# A helical minibinder on a Parcubacteria nucleotidyltransferase

The target was a nucleotidyltransferase family protein from the Parcubacteria group, possibly a single domain of it.

Target sequence: MSDSQLVNTFVEITEKLNKESIRPIVYGSLGLYLALNSKNDVNDIDFIINKPEDFLTCKEVLLKNGFRTDPDHERELIRSDVYVSFIDKKDIETLIGEPLKLEPASLKNANFFNISPDQHLKIYEIGLQGKLRKEKKEQDDLKRIKEIEDYLN

Its site spanned loops, strands and helices, and was acidic in one part, hydrophobic in another and edged with basic side chains. The binder was a helical protein of 81 residues.

Starting binder: NVAEAIRRFIEDFPEADPDIVEKLERLLRRMERAERRKSFSRSDPKEIDMELLILFVMVKKYGGRLAEAFEALAEAIKRAL

The two are predicted to dock like this:
Amino acid sequence: MSDSQLVNTFVEITEKLNKESIRPIVYGSLGLYLALNSKNDVNDIDFIINKPEDFLTCKEVLLKNGFRTDPDHERELIRSDVYVSFIDKKDIETLIGEPLKLEPASLKNANFFNISPDQHLKIYEIGLQGKLRKEKKEQDDLKRIKEIEDYLN
Amino acid sequence: NVAEAIRRFIEDFPEADPDIVEKLERLLRRMERAERRKSFSRSDPKEIDMELLILFVMVKKYGGRLAEAFEALAEAIKRAL
């Protein structure tokens, strides 16, 4: 998947969510790319759901726009080779131990929030604890951590 | 068997926060469905990856032995994917 195709898909679905009065929160590799112009690959669209009830609306929007559900993963959808995932704000805040720091952002007519770069860093650092990630993913995460640290310094 | 391992961990953690139990039970249901199909649709799903990290942070509050047991469970889950 090229970065431009992923970003175009992100803009498309975010604009449709905005029409449903949902301003999504982005995190993960795409969020980092949009915030810092990260050099690492972006493959997925990862959203944080602000209110639990918004998930069904997001899911319906994606289903109407060619995404399919995955019976093994209740909060992931796929269109072609683009995966979209959803996680509740409560869960991310539990993970990082603090409330989200939201940064409003726009790309074309798509309105969204990013999370602050220090919270991108926290998520990757937590991911390196213990044996919770595969070796290849650890190397990718180390590169992302360095990028964020360089940005923050 | 991964589903049995998850069930066992829930038994070892009876006073856990309801949110921990709910997440583990959801994970158990996913593993049981995947075993019936004999495959997962994706080898490294974000949903499971994030859920394991969240559970690890939550379980760590109860002590290092439970965190170590959870690391072993998480590794077994990832091998099953």

All structures and binding effects here were computed, and none has been tested experimentally. At each step a script altered the parent, the best design so far, and the variant was compared with it. Residues belong to the binder unless marked as the target's.

## The polar contacts and their neighbors

The first step put lysine in place of Arg26, on helix 2, which lay near the like charge of the target's Arg75. Predicted affinity was much lower, and the variant could not be placed reliably on the target. Lysine kept the positive charge, so arginine's reach or hydrogen bonding may have mattered, though the contacts did not show how.

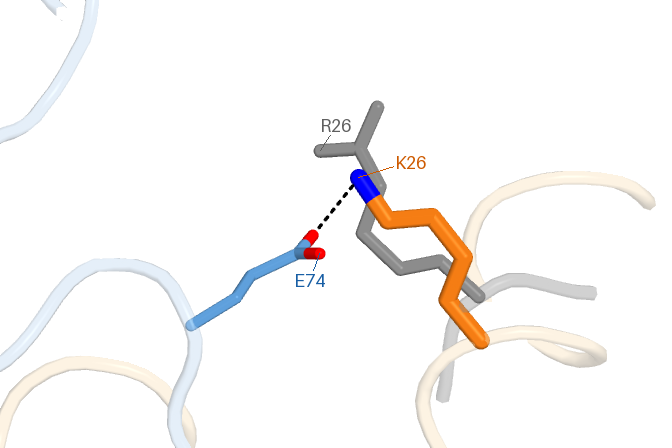
Lysine in place of Arg26 near the target's Glu74, with the old side chain gray, the new one orange and target residues blue. Throughout, dashed lines are the polar contacts of just the one model drawn; some don't hold up in repeat predictions, and the text doesn't count them.

Next came glutamate in place of Arg33 and leucine in place of Lys78. Arg33, on helix 2, made a salt bridge with the target's Glu74 and a hydrogen bond to its Pro71 backbone; Lys78, on helix 4, bonded to the target's Leu132 backbone. Computed binding went down sharply. Glu33 sat near the target's Asp72, and Leu78 only packed against its Leu132. Charge repulsion and lost polar bonds were both plausible causes.

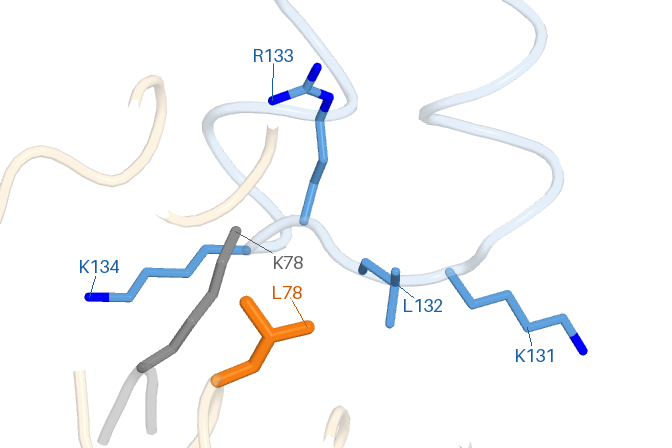
Leucine in place of Lys78, with the target's Lys131, Leu132, Arg133 and Lys134.

Isoleucine then went in place of Lys60, a helix 3 residue that grazed the target's Gln129. This was predicted to be strongly deleterious, leaving no well-defined complex. So faint a contact could not explain the loss.

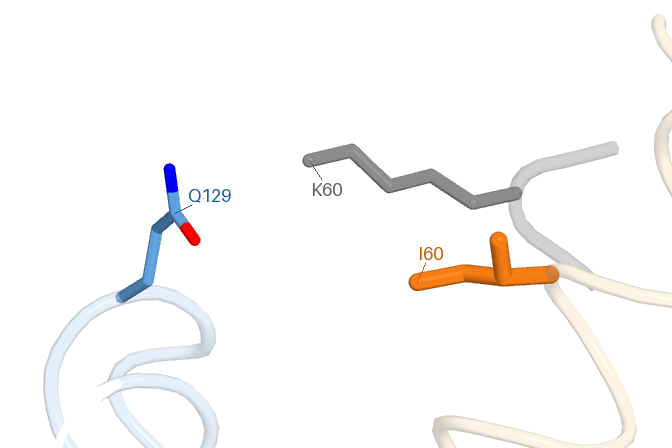
Isoleucine in place of Lys60, beside the target's Gln129.

In the loop before helix 3, asparagine was tried in place of Ser39, which just brushed the target's Asp72. The change was predicted to impair binding severely, and the binding mode became uncertain. The loop's shape may have depended on serine; the contacts offered no answer.

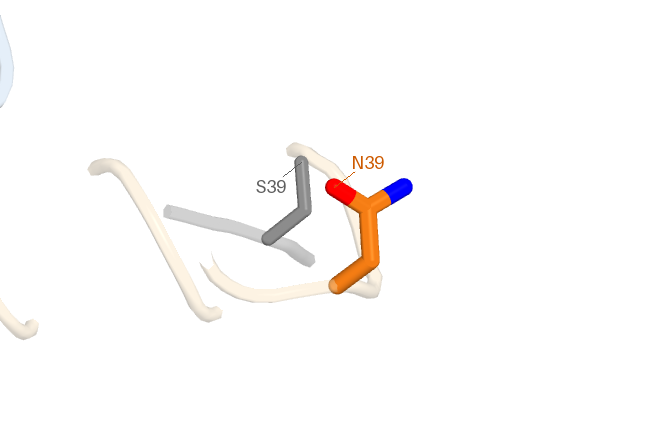
Asparagine in place of Ser39, with no target residue close enough to draw.

The following step combined asparagine in place of Asp44 with leucine in place of Phe56, both on helix 3. Asp44 formed a salt bridge with the target's Lys137, while Phe56 rested on its Gln129 and Leu132. Predicted affinity fell steeply, with no dependable pose. Removing a charge or an aromatic ring could each have contributed.

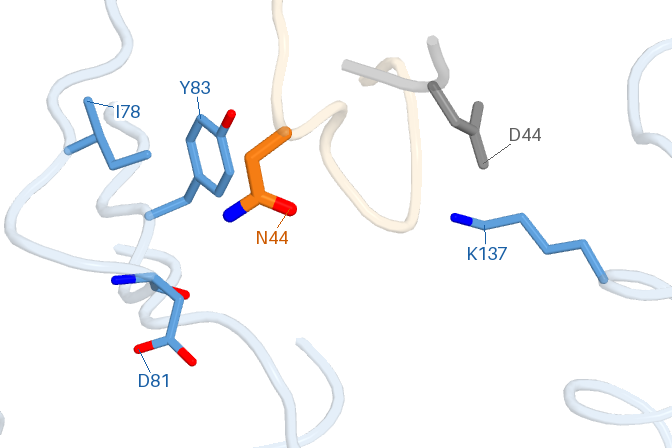
Asparagine in place of the binder's Asp44, overlaid on the parent's pose, with the target's Tyr83 and Lys137.

Valine in place of Ile48 was paired with leucine in place of Lys60. Ile48, on helix 3, lay against the target's His73, and Lys60 skimmed its Gln129. Computed binding dropped a long way, and the model found no convincing arrangement. A hydrophobic residue at 60 had again accompanied a loss, although the smaller valine might have shared the blame.

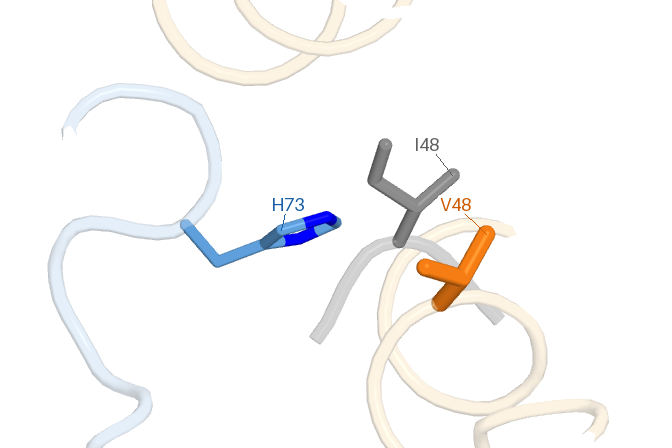
Valine in place of Ile48, beside the target's His73.

At the start of helix 3, lysine went in place of Arg42, which bridged the target's Asp44 and Glu76 and leaned on its Tyr83. Predicted affinity was far lower, and the binder's position was unresolved. Arginine's flat guanidinium group can engage several carboxylates and lie against a ring, which lysine probably could not reproduce.

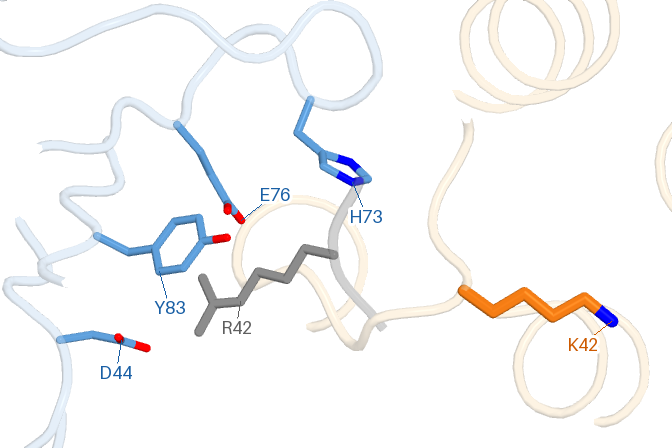
Lysine in place of Arg42, overlaid on the parent's pose, with the target's Asp44, Glu76 and Tyr83.

## Helix 3 at the basic rim

With the starting design still the parent, tryptophan was put in place of Asp49, the salt-bridge partner of the target's Arg133. The change was predicted to be roughly neutral and was not kept. The pose shifted, and the ring settled against the target's Gly127, Leu132 and Arg133. New packing may have offset the missing charge pair.

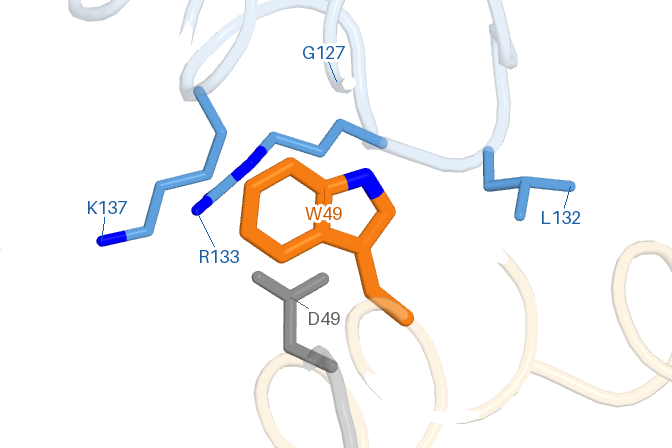
Tryptophan in place of Asp49, with the target's Gly127, Leu132, Arg133 and Lys137.

Glutamate in place of Asp49 altered the same partner of the target's Arg133. Computed binding went up, and this variant became the parent. Glu49 kept the salt bridge and also packed against the target's Leu132 and Arg133, so its extra methylene seemed to allow packing without sacrificing charge. The pose moved too, pairing Arg30 with the target's Glu76 and Arg33 with its Asp70, which may have contributed.

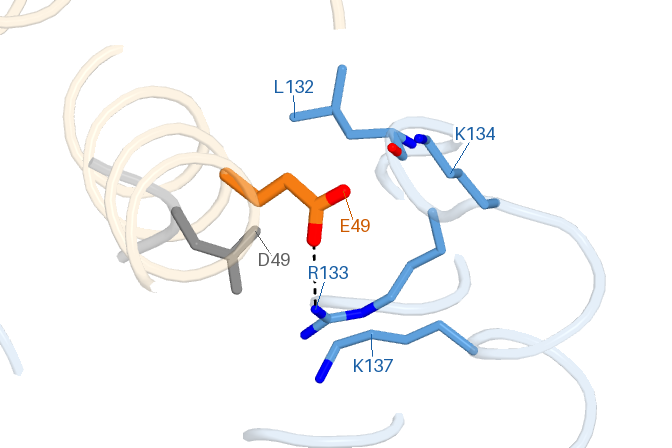
Glutamate in place of Asp49, with the target's Leu132, Arg133 and Lys137.

## Around the target's His73

The next step placed lysine in place of Arg37, on helix 2, and arginine in place of Pro45, early in helix 3. Neither old residue touched the target consistently in this parent. The pair was predicted to improve binding, and both changes were carried forward with Glu49. Lys37 only grazed the target's Asp72 and His73, and Arg45 made no lasting contact. Elsewhere, Arg33 gained a hydrogen bond to the target's Asp72 backbone, and Ser43 and Glu47 made new contacts with its His73. The benefit was probably indirect and could not be assigned to either change.

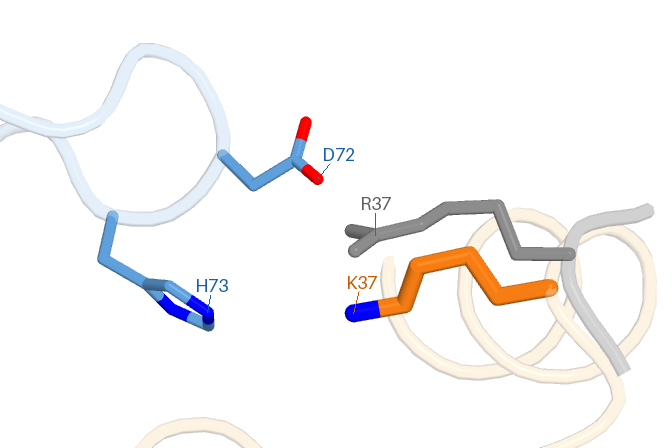
Lysine in place of Arg37, with the binders superposed beside the target's Asp72 and His73.

Isoleucine in place of Ala16 came with arginine in place of Ser43. Ala16, in a loop, had no regular target contact; Ser43, on helix 3, touched the target's His73 and hydrogen-bonded to its Glu76. Predicted affinity was lower. Ile16 made no lasting contact either, while Arg43 reached the target's Asp44, Glu76 and Tyr83. Arg42 lost that tyrosine, suggesting that the arginines competed, though an effect of Ile16 on the fold remained possible.

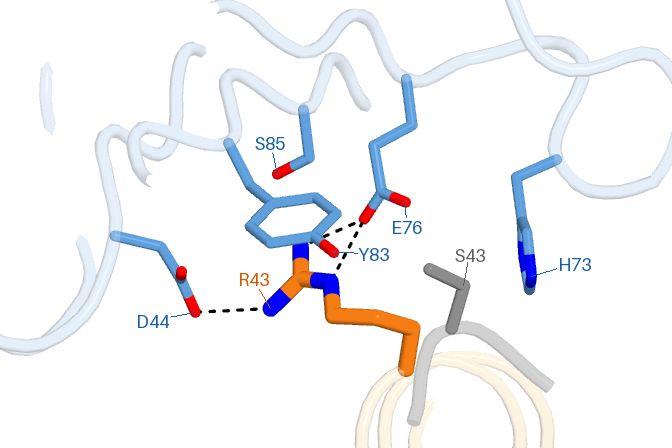
Arginine in place of Ser43, with the target's Asp44, His73, Glu76 and Tyr83.

Arginine in place of Ser43 was then combined with histidine in place of Glu47. Both old residues touched the target's His73, Glu47 through a hydrogen bond. Computed binding was essentially unchanged, and the parent stayed. Arg43 again bridged the target's Asp44 and Glu76 and took its Tyr83 from Arg42, while His47 bonded to that Glu76. The variant appeared to trade contacts for others of similar worth.

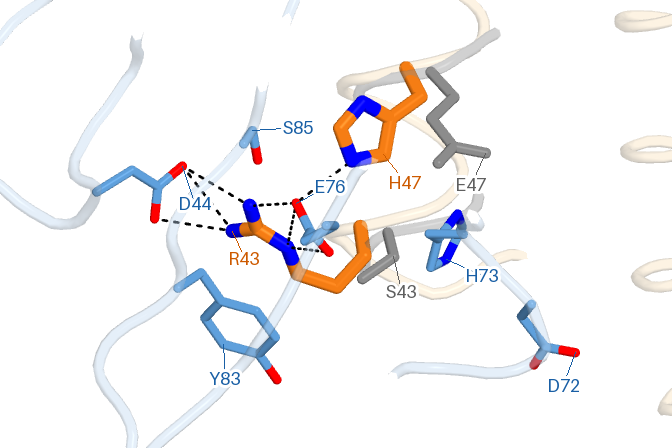
Arginine in place of Ser43 and histidine in place of Glu47, with the target's Asp44, His73, Glu76 and Tyr83.

Another step joined arginine in place of Ser43 to alanine in place of Arg33. Ser43 lay at the target's His73 and Glu76, and Arg33 held its Asp72 by both side chain and backbone. This was predicted to be highly deleterious. Arg43 paired with the target's Asp70 and Glu76, but Ala33 merely touched its Asp72. Since Arg43 had been tolerated in another pairing, losing Arg33 was the likelier cause.

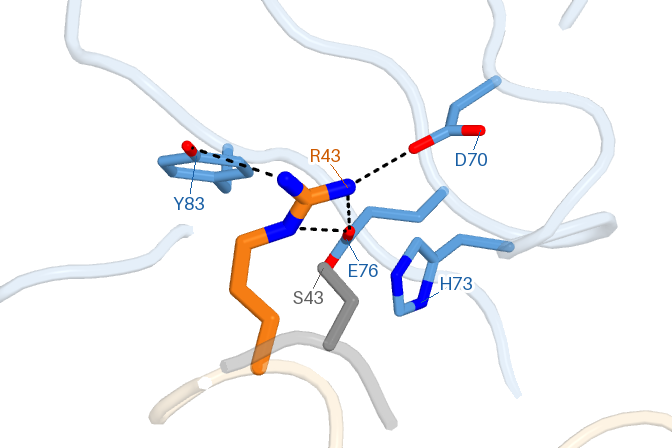
Arginine in place of Ser43, with the target's Asp70, His73, Glu76 and Tyr83.

## The target's helices and flanking loops

Glutamine in place of Lys23 accompanied methionine in place of Phe56. Lys23, on helix 2, formed a salt bridge with the target's Asp91, and Phe56 now covered its Gln129 and Gly130. Computed binding went down heavily. Gln23 scarcely reached the aspartate, and Met56 retained only the glycine contact. The broken salt bridge or reduced packing could have been responsible.

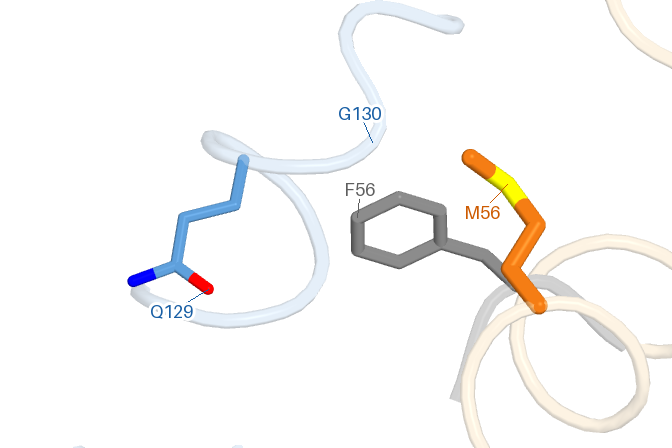
Methionine in place of Phe56, with the target's Gln129 and Gly130.

Asparagine in place of Phe56 was tested with glycine in place of Ala74. The ring lay on the target's Gln129 and Gly130, while Ala74, on helix 4, brushed its Leu132. Predicted affinity stayed about level, and neither change was kept. Neither new residue held a target contact. The ring therefore looked dispensable here, shifting suspicion for the preceding loss toward Gln23.

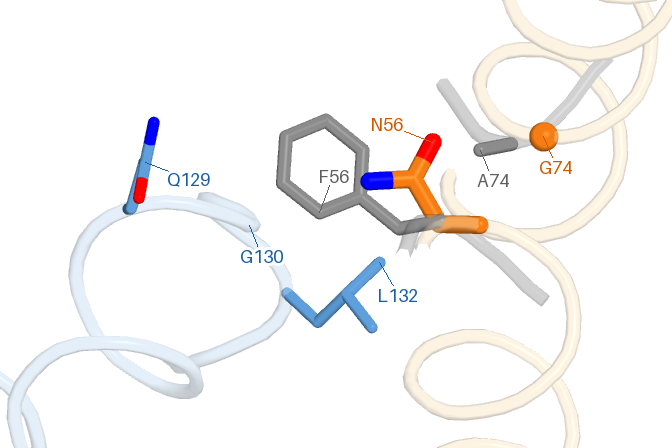
Asparagine in place of Phe56 and glycine in place of Ala74, with the target's Gln129, Gly130 and Leu132.

Then came asparagine in place of Val57 and tryptophan in place of Glu71. Val57, on helix 3, lightly touched the target's Thr94, Leu95 and Ile126; Glu71, on helix 4, had no stable partner across the interface. The pair was predicted to impair binding. Asn57 bonded to the target's Leu95 backbone, and Trp71 packed against its Leu132. Burying an amide on a nonpolar patch, or accommodating the large ring, may have cost more than these contacts returned.

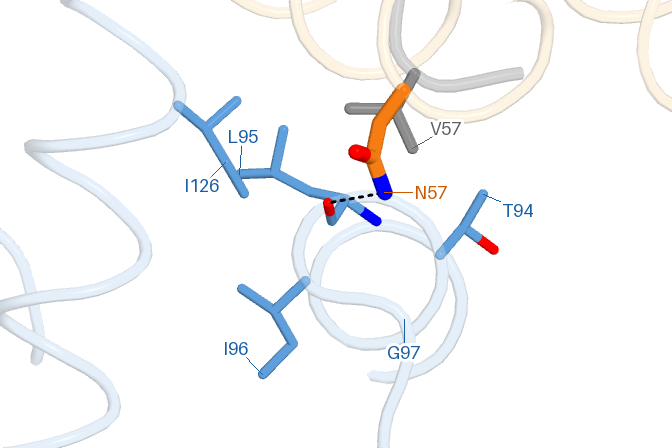
Asparagine in place of Val57, with the target's Thr94, Leu95 and Ile126.

Histidine in place of Glu47 returned with phenylalanine in place of Val57. Glu47 bonded to the target's His73, and Val57 skirted its Leu95 patch. Predicted affinity was much lower. His47 bonded to the target's Glu76, and Phe57 lay on its Leu95. As His47 had appeared in a neutral pair, phenylalanine's bulk was the stronger suspect.

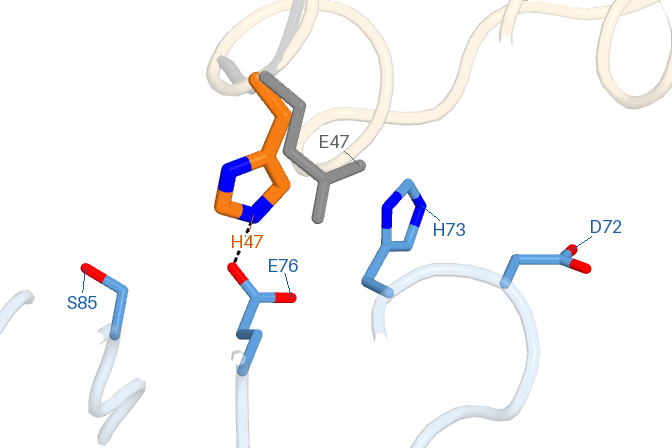
Histidine in place of Glu47, with the target's Asp72, His73 and Glu76.

Glycine in place of Ser43 went with aspartate in place of Ala74. The serine engaged the target's His73 and Glu76, and the alanine grazed its Leu132. Computed binding fell sharply. Gly43 lost the hydrogen bond, and Asp74 made only glancing contact with the target's Lys131. Both residues favor helices less than those they replaced, so either might also have loosened the binder.

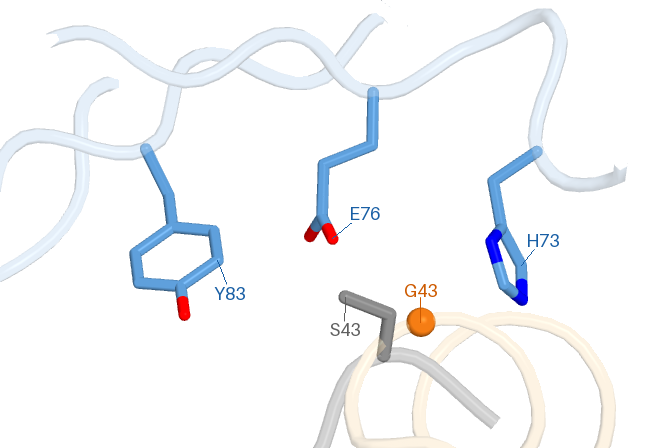
Glycine in place of Ser43, with the target's His73, Glu76 and Tyr83.

Isoleucine in place of Val57 was combined with asparagine in place of Met58. Val57 lightly met the target's Leu95 patch, and its neighbor Met58 packed against the target's Thr94. The combination was predicted to be strongly deleterious. Ile57 pressed on the target's Leu95 and Ile126, but Asn58 hardly reached its Thr94, and Ile54 lost its contact with that Leu95. The new contacts seemed to come at the expense of neighboring packing.

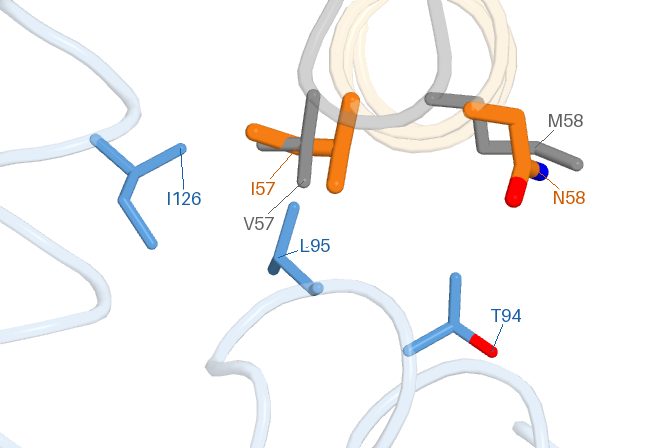
Isoleucine in place of Val57 and asparagine in place of Met58, with the target's Thr94, Leu95 and Ile126.

## The whole interface

The best design carried Lys37, Arg45 and Glu49. Its predicted affinity was far higher than the starting binder's, and its interface was modeled with confidence.

Final binder: NVAEAIRRFIEDFPEADPDIVEKLERLLRRMERAERKKSFSRSDRKEIEMELLILFVMVKKYGGRLAEAFEALAEAIKRAL

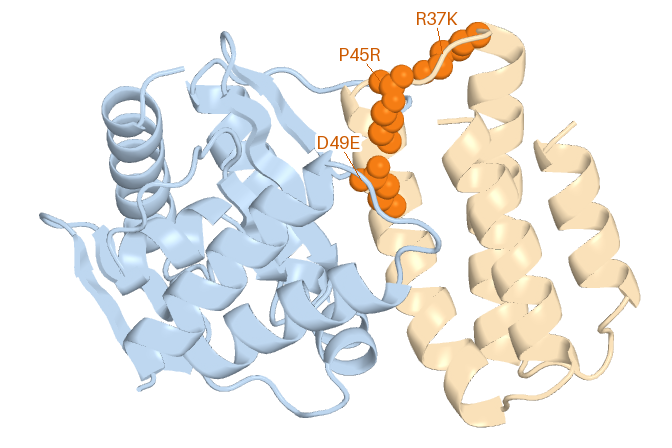
The final complex, with the target pale blue, the binder pale orange and side chains differing from the start as orange spheres.

The predictions favored positive side chains facing the target's acids: Lys23 and Arg26 at its Asp91, Arg33 at its Asp72, Arg42 at its Asp44 and Tyr83, and Lys46 at its Asp44 and Asp46. Lysine was a poor substitute at 26 and 42. Polar Ser43, Asp44 and Glu47 surrounded the target's His73, and Lys78 bonded to its Gly130 backbone. At 49 they favored glutamate, long enough to work along the basic rim, where it finally paired with the target's Lys137.

Nonpolar Met50, Leu53, Ile54 and Met58 covered the target's Ile87, Gly127, Leu95 and Thr94 respectively, although several of these were never varied. Phe56 appeared replaceable. The predictions argued against asparagine at 39 and hydrophobic residues at 60 and, on evidence from paired changes only, against removing the charge at 23 or 33, replacing the compact Val57 or putting a short polar residue at 58. Extra contacts were no guide when they displaced those a neighbor already made.